Designing a nanobody against a SAM-dependent methyltransferase

The target was a SAM-dependent methyltransferase from Micromonosporaceae, or possibly one domain of it: MSADYWNGPGATKTFTHPLRLEWLPAGARVFDYGCGYGRTMAALADAGFSDVAGADISAALLERGRALRPDLTFTLIREPPYVPVETGSVDVVLLFAVLTCVPGREDQRALVAEAGRVLRPGGLLYVSDLLRHGDPARYDADGVFTTSDGAVCRHHDRPYLLGLLQDFDPVREEELTVTTMNGNEARGVQLLVRKR

The starting nanobody, numbered sequentially along its chain, was: QVQLQESGGGLVQPGGSLRLSCAASGRTNSFSTMGWFRQAPGKGREFVASISGGGSITDYTDSVKGRFTISRDNAKNTMYLQMNNLKPEDTATYYCARANAALRLTSLEEVNHWGQGTQVTVSS

A model of the two together, with the target as the first chain:
């Protein structure tokens, strides 16, 4: 379990994931899984999405989010991957920079299954995460690496992510080049998939 | 900050009906579970009914099953309690409650926000 990592140095994002508002149905009920301090939730609310909630494993990020946006609802994930949202009730689930923080394959499968549980039939899962990039020697065979501050992370390749989402129908895909906090370039992907 | 405002209480004869409303204001959403608790004179506050954010999970205390119906209208940020076939033992102050982290709201410790209460009196 990586609860301590989520509360510590890994709680700070290294880059900003774009949010493609035009990919989302108007008026959608959106759940931000791994919401951090709520940057994406705030963007949704400011764009007119009135039905948004988020959860994260990091109590520290949630406290910061509540201080910055007391109008938003932040909930602690107490027993990952489970969230207190009813089955089949959500139009859109966001997974922004979450899978990289959960490097084990079975934990990732359980997380995707929980996202699928809360989505209504025909609902959308919107994933944004980094791909393997730069020096291959930084990674083990599975894309796992350790950051300079000791966090165990995983970057993926595209076929792996598509396989992880194999129970969903693909809708959209966009490759990203993102600038990290230290100014370097990284590769990422955004995937929009539909629950059957 | 979420604020909860109850209305619809009053005096009614046994067998009568009342409909309580709880309007939520502030930055609300449809993910939170809402419910009703009541407190008779000299008694502790007790669970009556709850409804999940999407409305698919409802719970009732045994003494009101079949007589009370909880519902919500998320477009209006309002929850309702339809109370039929009222009995003298239903006399209490009824409190609206909201929980962020619970799918089922049946205990006091799960409540994040309380309303001010509305009085229901069932008397001939």
């Amino acid at each position: 379990m990586s609860a301590d990592y989520w509360n510590g140095p890994g709680a700070t994002k290294t880059f900003t994931h774009p949010l493609r508002l035009e990919w989302l149905p108007a008026g959608a009920r959106v759940f931000d899984y791994g919401c951090g301090y709520g940057r994406t939730m705030a963007a949704l609310a400011d764009a007119g999405f009135s039905d948004v909630a988020g959860a994260d494993i990091s109590a520290a990020l949630l406290e910061r989010g509540r201080a910055l946006r007391p109008d938003l609802t932040f909930t602690l994930i107490r027993e990952p991957p489970y969230v207190p949202v009813e089955t089949g009730s959500v139009d859109v689930v966001l997974l922004f920079a979450v899978l990289t923080c959960v490097p084990g394959r079975e934990d990732q499968r359980a997380l995707v299954a929980e996202a699928g549980r809360v989505l209504r039939p025909g609902g959308l899962l919107y994933v944004s995460d980094l791909l393997r990039h730069g020096d291959p020697a930084r990674y083990d065979a599975d894309g796992v690496f350790t950051t300079s501050d000791g966090a165990v992370c995983r970057h993926h390749d595209r076929p792996y992510l598509l396989g992880l989402l194999q129970d969903f129908d693909p809708v959209r895909e966009e490759e990203l080049t993102v600038t990290t906090m230290n100014g370097n370039e990284a590769r990422g992907v955004q995937l929009l998939v539909r629950k059957r | 900050q979420v604020q909860l405002q109850e209305s619809g209480g009053g005096l009614v004869q046994p067998g009568g009906s009342l409909r309580l409303s709880c309007a939520a204001s502030g930055r609300t959403n449809s993910f939170s579970t809402m419910g009703w608790f009541r407190q008779a004179p000299g008694k502790g506050r007790e669970f009556v009914a709850s409804i999940s954010g999407g409305g698919s999970i409802t719970d009732y205390t045994d003494s009101v099953k079949g007589r009370f119906t909880i519902s919500r209208d998320n477009a209006k940020n309002t929850m309702y309690l339809q109370m039929n076939n009222l009995k003298p033992e239903d006399t209490a102050t009824y409190y609206c409650a909201r929980a962020n982290a619970a799918l089922r709201l049946t205990s006091l410790e799960e409540v994040n926000h309380w309303g001010q209460g509305t009085q229901v009196t069932v008397s001939s």

The structures and binding effects that follow, however plausible, were all computed rather than measured.

Design 1. Following S30L and F31Y in CDR1 of the starting nanobody, our first template, the complex was predicted to be less stable. Binder S30 had hydrogen-bonded to target R29 and D51, while binder F31 lay against target R29, V30, F31, D51, V52, A53, V85 and V90. Leucine removed a hydroxyl from a polar site, and tyrosine brought one to a largely greasy patch. Either could have hurt, but the variant had no reliable pose to inspect.

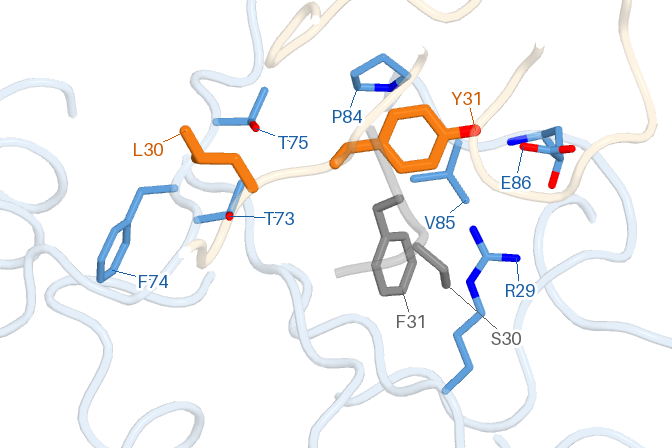
S30L and F31Y, overlaid on the template's pose near target R29, T73 and V85, with old side chains gray, new ones orange and target residues blue. These views use one predicted model apiece and draw its polar contacts as dashes; the text goes by what most predictions agree on, which may be fewer bonds.

Design 2. Once F31I in CDR1 and I57V in CDR2 were introduced, the nanobody became a weaker binder in the model. It could not be placed with confidence. Binder I57 had only grazed target E86, so suspicion fell on the loss of the broad F31 ring, although the pair was not separated.

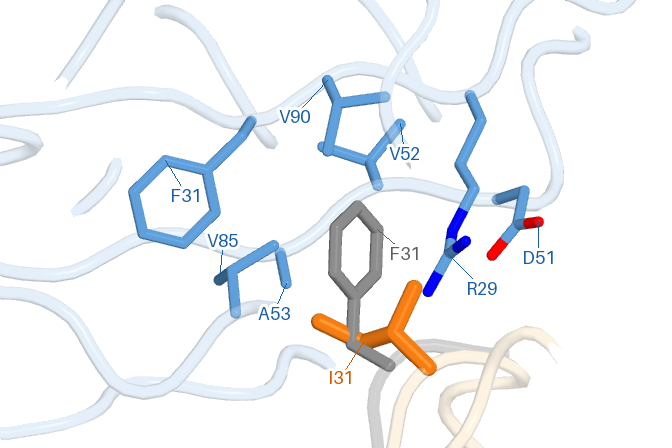
F31I, overlaid on the template's pose among target R29, F31, A53 and V90.

Design 3. Computationally, the nanobody carrying R27I and S30D in CDR1 bound less favorably than the template. Binder R27 had rested against target D71, and S30 had hydrogen-bonded to target R29 and D51. An aspartate there might suit the arginine, but it would also face the negative charge of D51. With no dependable pose, that repulsion remained a guess.

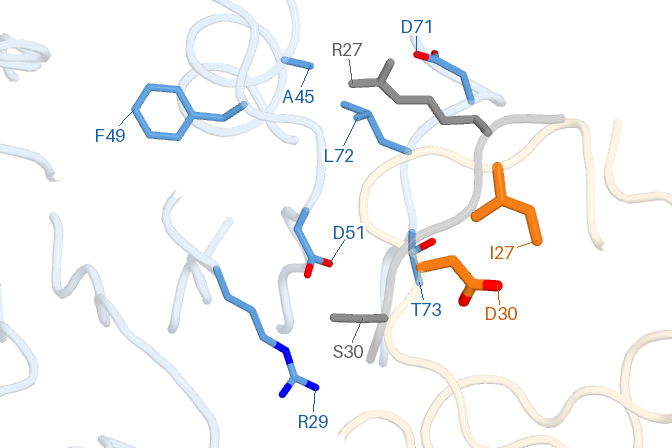
S30D and R27I, overlaid on the template's pose near target R29, D51 and D71.

Design 4. For G54F in CDR2 and A101D in CDR3, the prediction came out worse than for the template. Binder G54 had made a backbone hydrogen bond to target E86, and A101 had brushed target T75 and P84. A rigid ring may have fitted poorly at the first site, or a charge at the second. The placement was too uncertain to tell.

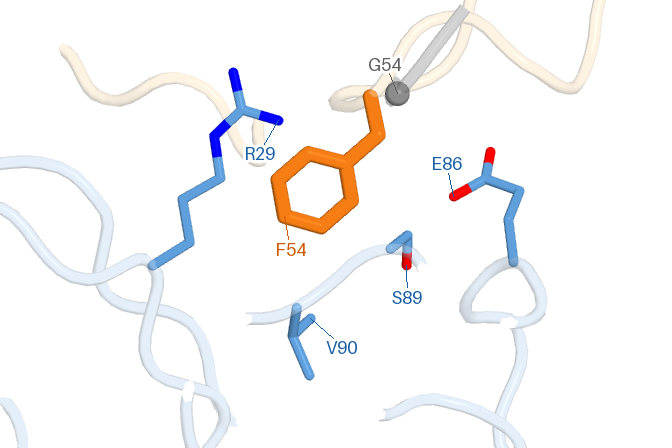
G54F beside target R29, E86, S89 and V90.

Design 5. Following S30A alone, the modelled complex was less stable. Alanine essentially deletes the serine hydroxyl, and with that small change the nanobody no longer had a well-defined pose. We could infer that the hydroxyl mattered for bonding to target R29 and D51, which would also fit the results with leucine and aspartate.

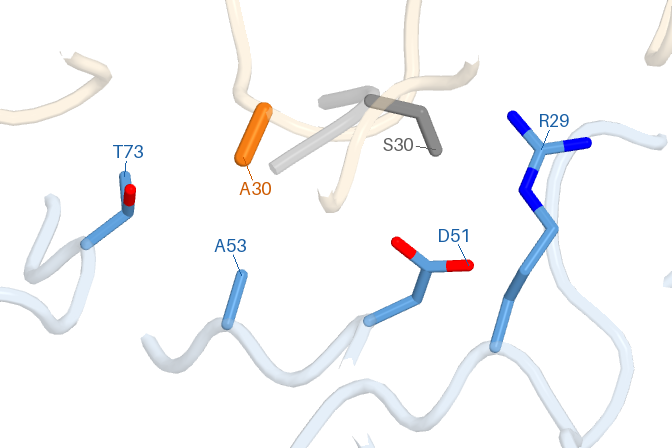
S30A near target R29, D51, A53 and T73.

Design 6. Once F31W in CDR1 and G55R in CDR2 were in place, predicted binding weakened. Tryptophan may have been too large for the patch around target A53 and V90, and arginine may have disturbed the backbone hydrogen bond from binder G55 to target E86. No trustworthy pose emerged to distinguish these ideas, and the starting nanobody remained the template.

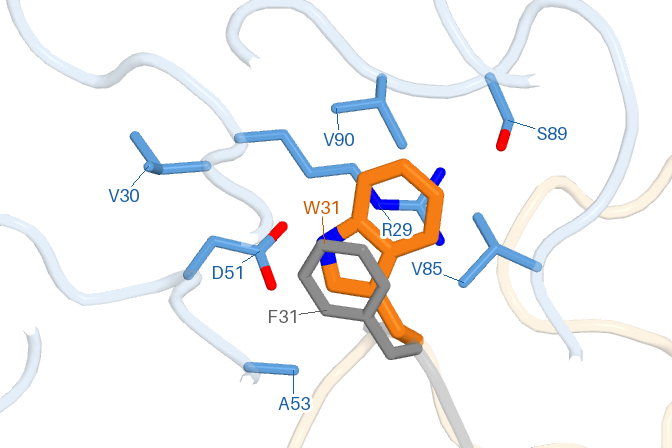
F31W, overlaid on the template's pose among target R29, A53, V85 and V90.

Design 7. Computationally, the nanobody with A102M in CDR3 bound more favorably than the template. Binder A102 had made no lasting contact, whereas methionine packed against T75 on a target strand. Its long, flexible, nonpolar side chain probably covered surface that alanine could not reach. This design became the template.

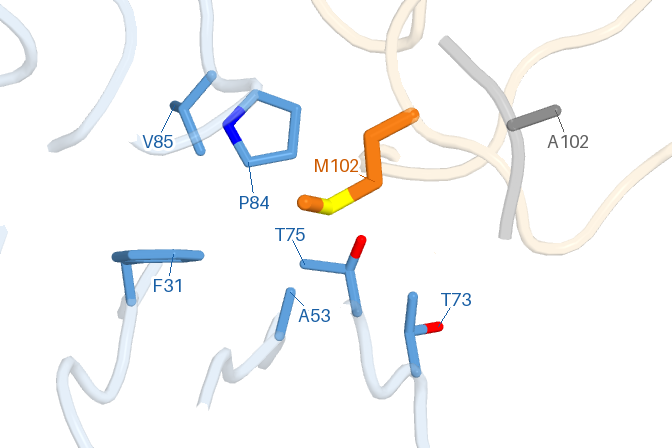
A102M near target F31, T75 and P84, with the old binder overlaid on the new pose.

Design 8. Against the new template, F31V with I57V gave a far worse prediction. Valine is short and branched, and probably could not span the surface that binder F31 had covered, from target R29 to V90. The pose was again unreliable. As in design 2, however, the trimming of binder I57 near target E86 could not be cleared of blame.

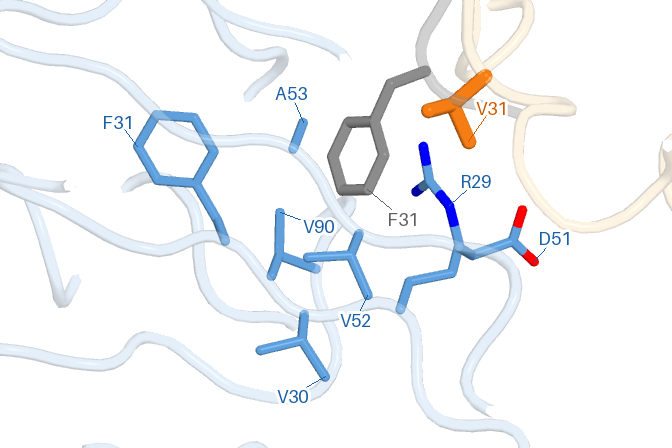
F31V, overlaid on the template's pose among target V30, F31, A53 and V90.

Design 9. Following T28L in CDR1, the complex was computed to be less stable. Threonine had only skimmed target S50, and leucine did no more with target D51. The neighboring binder R27 did change partners: it lost a salt bridge to target D71, moved away from the like-charged target R69 and gained a hydrogen bond to target S50. This mixed exchange did not clearly explain the result, and T28 was kept.

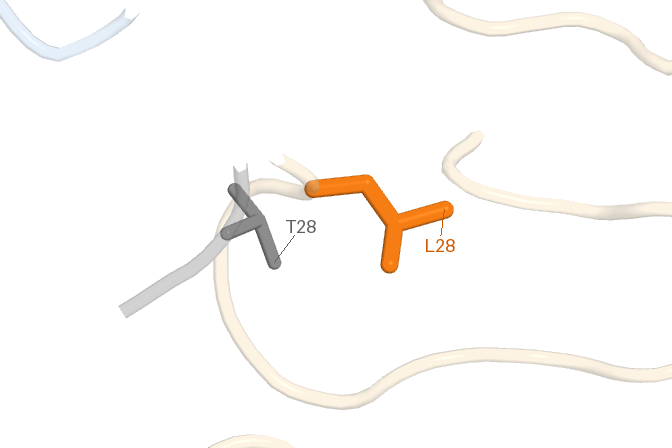
T28L, with no target residue close enough to be drawn.

Design 10. Once R27I and S30T were introduced, the nanobody became a tighter binder by prediction. Isoleucine still packed against target D71, giving up the salt bridge but also the positive charge near target R69. Threonine preserved the hydrogen bonds to target R29 and D51, and added packing on D51 and a backbone hydrogen bond to R29. It plausibly supplied the needed hydroxyl with a little extra bulk, though neither substitution could be credited alone. Since design 3 had also carried R27I, the contrast pointed to aspartate as the likely problem there. Both substitutions joined A102M in the template.

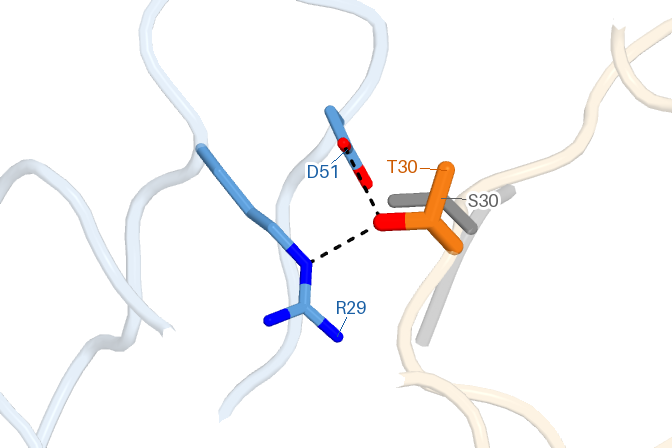
S30T beside target R29 and D51.

Design 11. Computationally, the nanobody carrying N29Y and F31Y in CDR1 bound far less favorably than the template. Binder N29 had packed on target D51 and hydrogen-bonded to target T73 and the backbone of V52. A bulky tyrosine was unlikely to reproduce the bonds of that compact amide, and the second tyrosine again brought a hydroxyl to the greasy patch. No convincing pose was found.

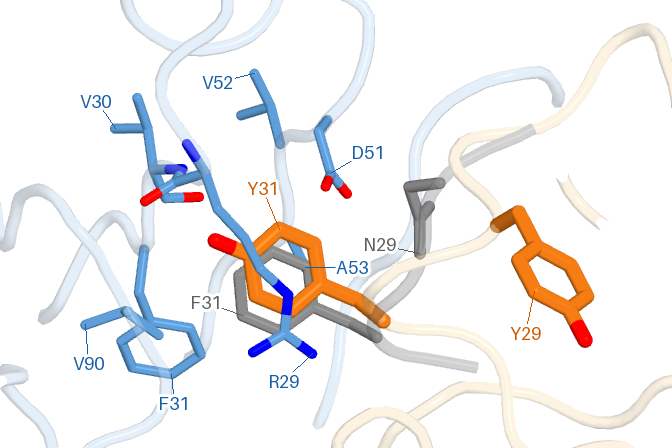
F31Y and N29Y, overlaid on the template's pose near target D51, V52, A53 and V90.

Design 12. With S56K in CDR2, the prediction was worse than for the template. Binder S56 had hydrogen-bonded to target E86 through both backbone and side chain. Lysine kept the backbone bond but traded the other for one to the backbone of target T87. Despite the opposite charges, no salt bridge to E86 appeared, so the short serine seemed the better partner in this setting. The substitution was not kept.

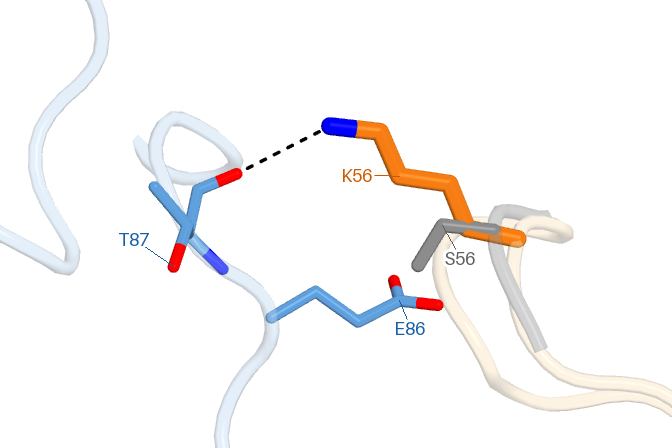
S56K beside target E86 and T87.

Design 13. Following N29Y and F31L, the predicted complex was far less stable. Leucine kept binder position 31 hydrophobic but lacked the flat ring, while tyrosine again replaced the amide that had bonded to target V52 and T73. The binding mode was left undefined, and either substitution could have been responsible.

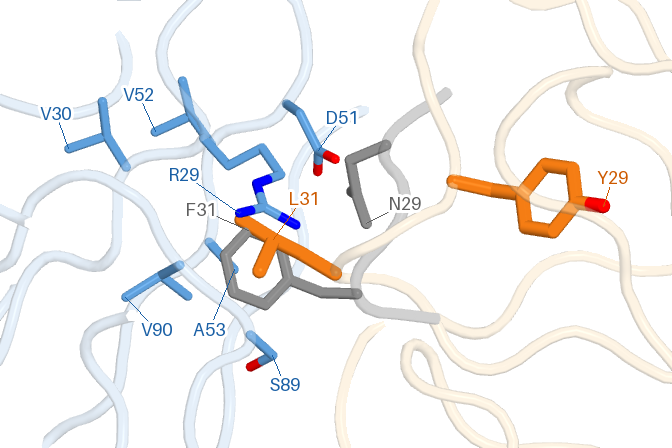
F31L and N29Y near target R29, D51, V52 and V90.

Design 14. Once S32R was introduced in CDR1, the nanobody was expected to be a much weaker binder. Serine had made only glancing contact with target T73, yet this single change left no credible pose. The old contact explained little, but a long, charged side chain may have had no room so near the target strand.

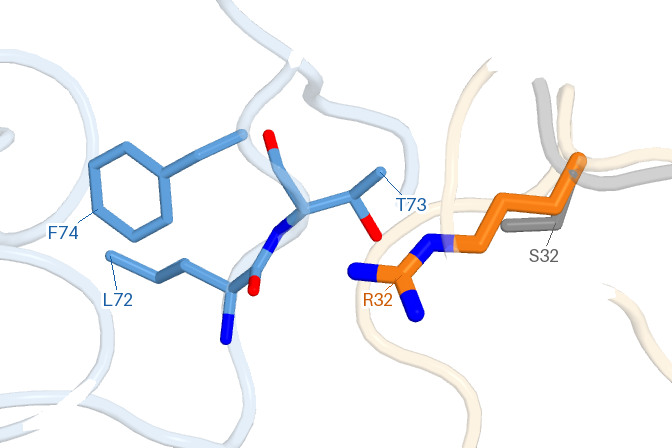
S32R, overlaid on the template's pose beside target L72, T73 and F74.

Design 15. Computationally, the nanobody with F31Y in CDR1 and S52T in CDR2 bound much less favorably than the template. Binder S52 had hydrogen-bonded to target E86, which threonine could do in principle, though its methyl group might have interfered. The pose was unresolved. F31Y had now fared badly with three different partners, making it the likelier cause.

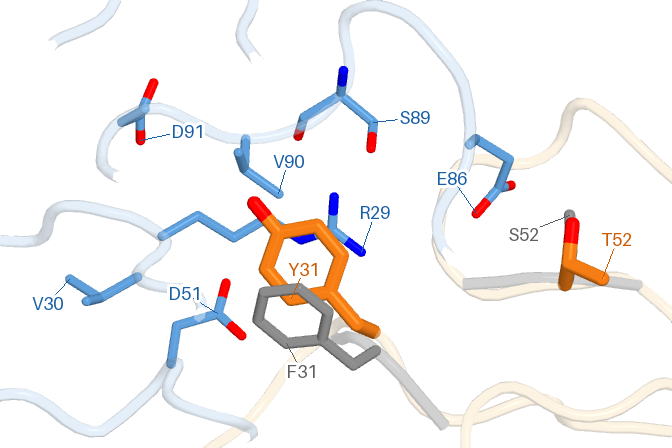
F31Y and S52T, overlaid on the template's pose near target R29, E86 and V90.

Design 16. For G54R and S56K together in CDR2, the prediction was far better than for the template. Binder R54 packed against target R29 and S89 and hydrogen-bonded to the backbone of S89, despite the like charge of R29. Binder K56 packed on target E86, while the hydrogen bonds from positions 54, 55 and 56 to E86 disappeared. Elsewhere, binder V2 gained packing on target D71, S32 packed on target T73, and T28 bonded to the backbone of target S50.

Because S56K alone had been unfavorable on this same template, the gain appeared to depend on G54R, by itself or in concert with the lysine. Unlike the phenylalanine of design 4, arginine offered a flexible stem for packing and a polar tip for bonding. Both substitutions were kept.

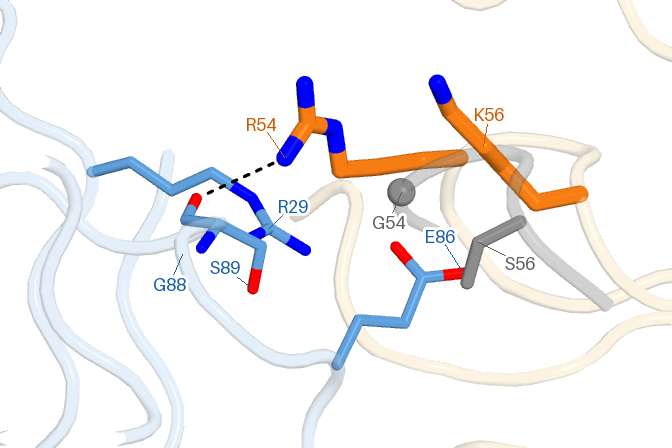
G54R and S56K near target R29, E86, G88 and S89.

That last design was the best overall. It carried R27I, S30T, G54R, S56K and A102M, had a confidently modelled interface, and was predicted to bind far better than the starting nanobody.

Its sequence was: QVQLQESGGGLVQPGGSLRLSCAASGITNTFSTMGWFRQAPGKGREFVASISGRGKITDYTDSVKGRFTISRDNAKNTMYLQMNNLKPEDTATYYCARANAMLRLTSLEEVNHWGQGTQVTVSS

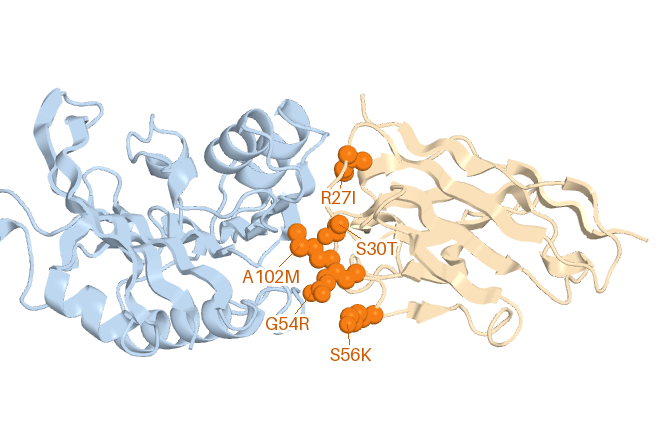
The whole final complex, with the target pale blue, the binder pale orange and the side chains that differ from the start as orange spheres.

So what did this target want? In CDR1, the predictions favored a small hydroxyl side chain at position 30, facing target R29 and D51, and phenylalanine at 31, over the patch around target V30, F31, A53 and V90. Every replacement of that phenylalanine fared worse, although none was tried alone. Compact polar residues at 28, 29 and 32 stayed along target S50, D51 and T73, and isoleucine served at 27 without a salt bridge to target D71.

In CDR2, the predictions favored arginine at 54, reaching target S89, together with lysine at 56 against target E86. In CDR3, they favored methionine at 102, which in the final model packed on target F31 and T75. Around it, binder N100 bonded to target R66 and T75, L103 packed on target P84 and V85, E110 formed a salt bridge with target R78, and H113 met target P70, though none of those binder positions was varied.

The predictions argued against losing the hydroxyl at 30, against leucine at 28 or arginine at 32, and against lysine at 56 on its own. With less certainty, since these came in pairs, they also disfavored tyrosine at 29 and any departure from phenylalanine at 31.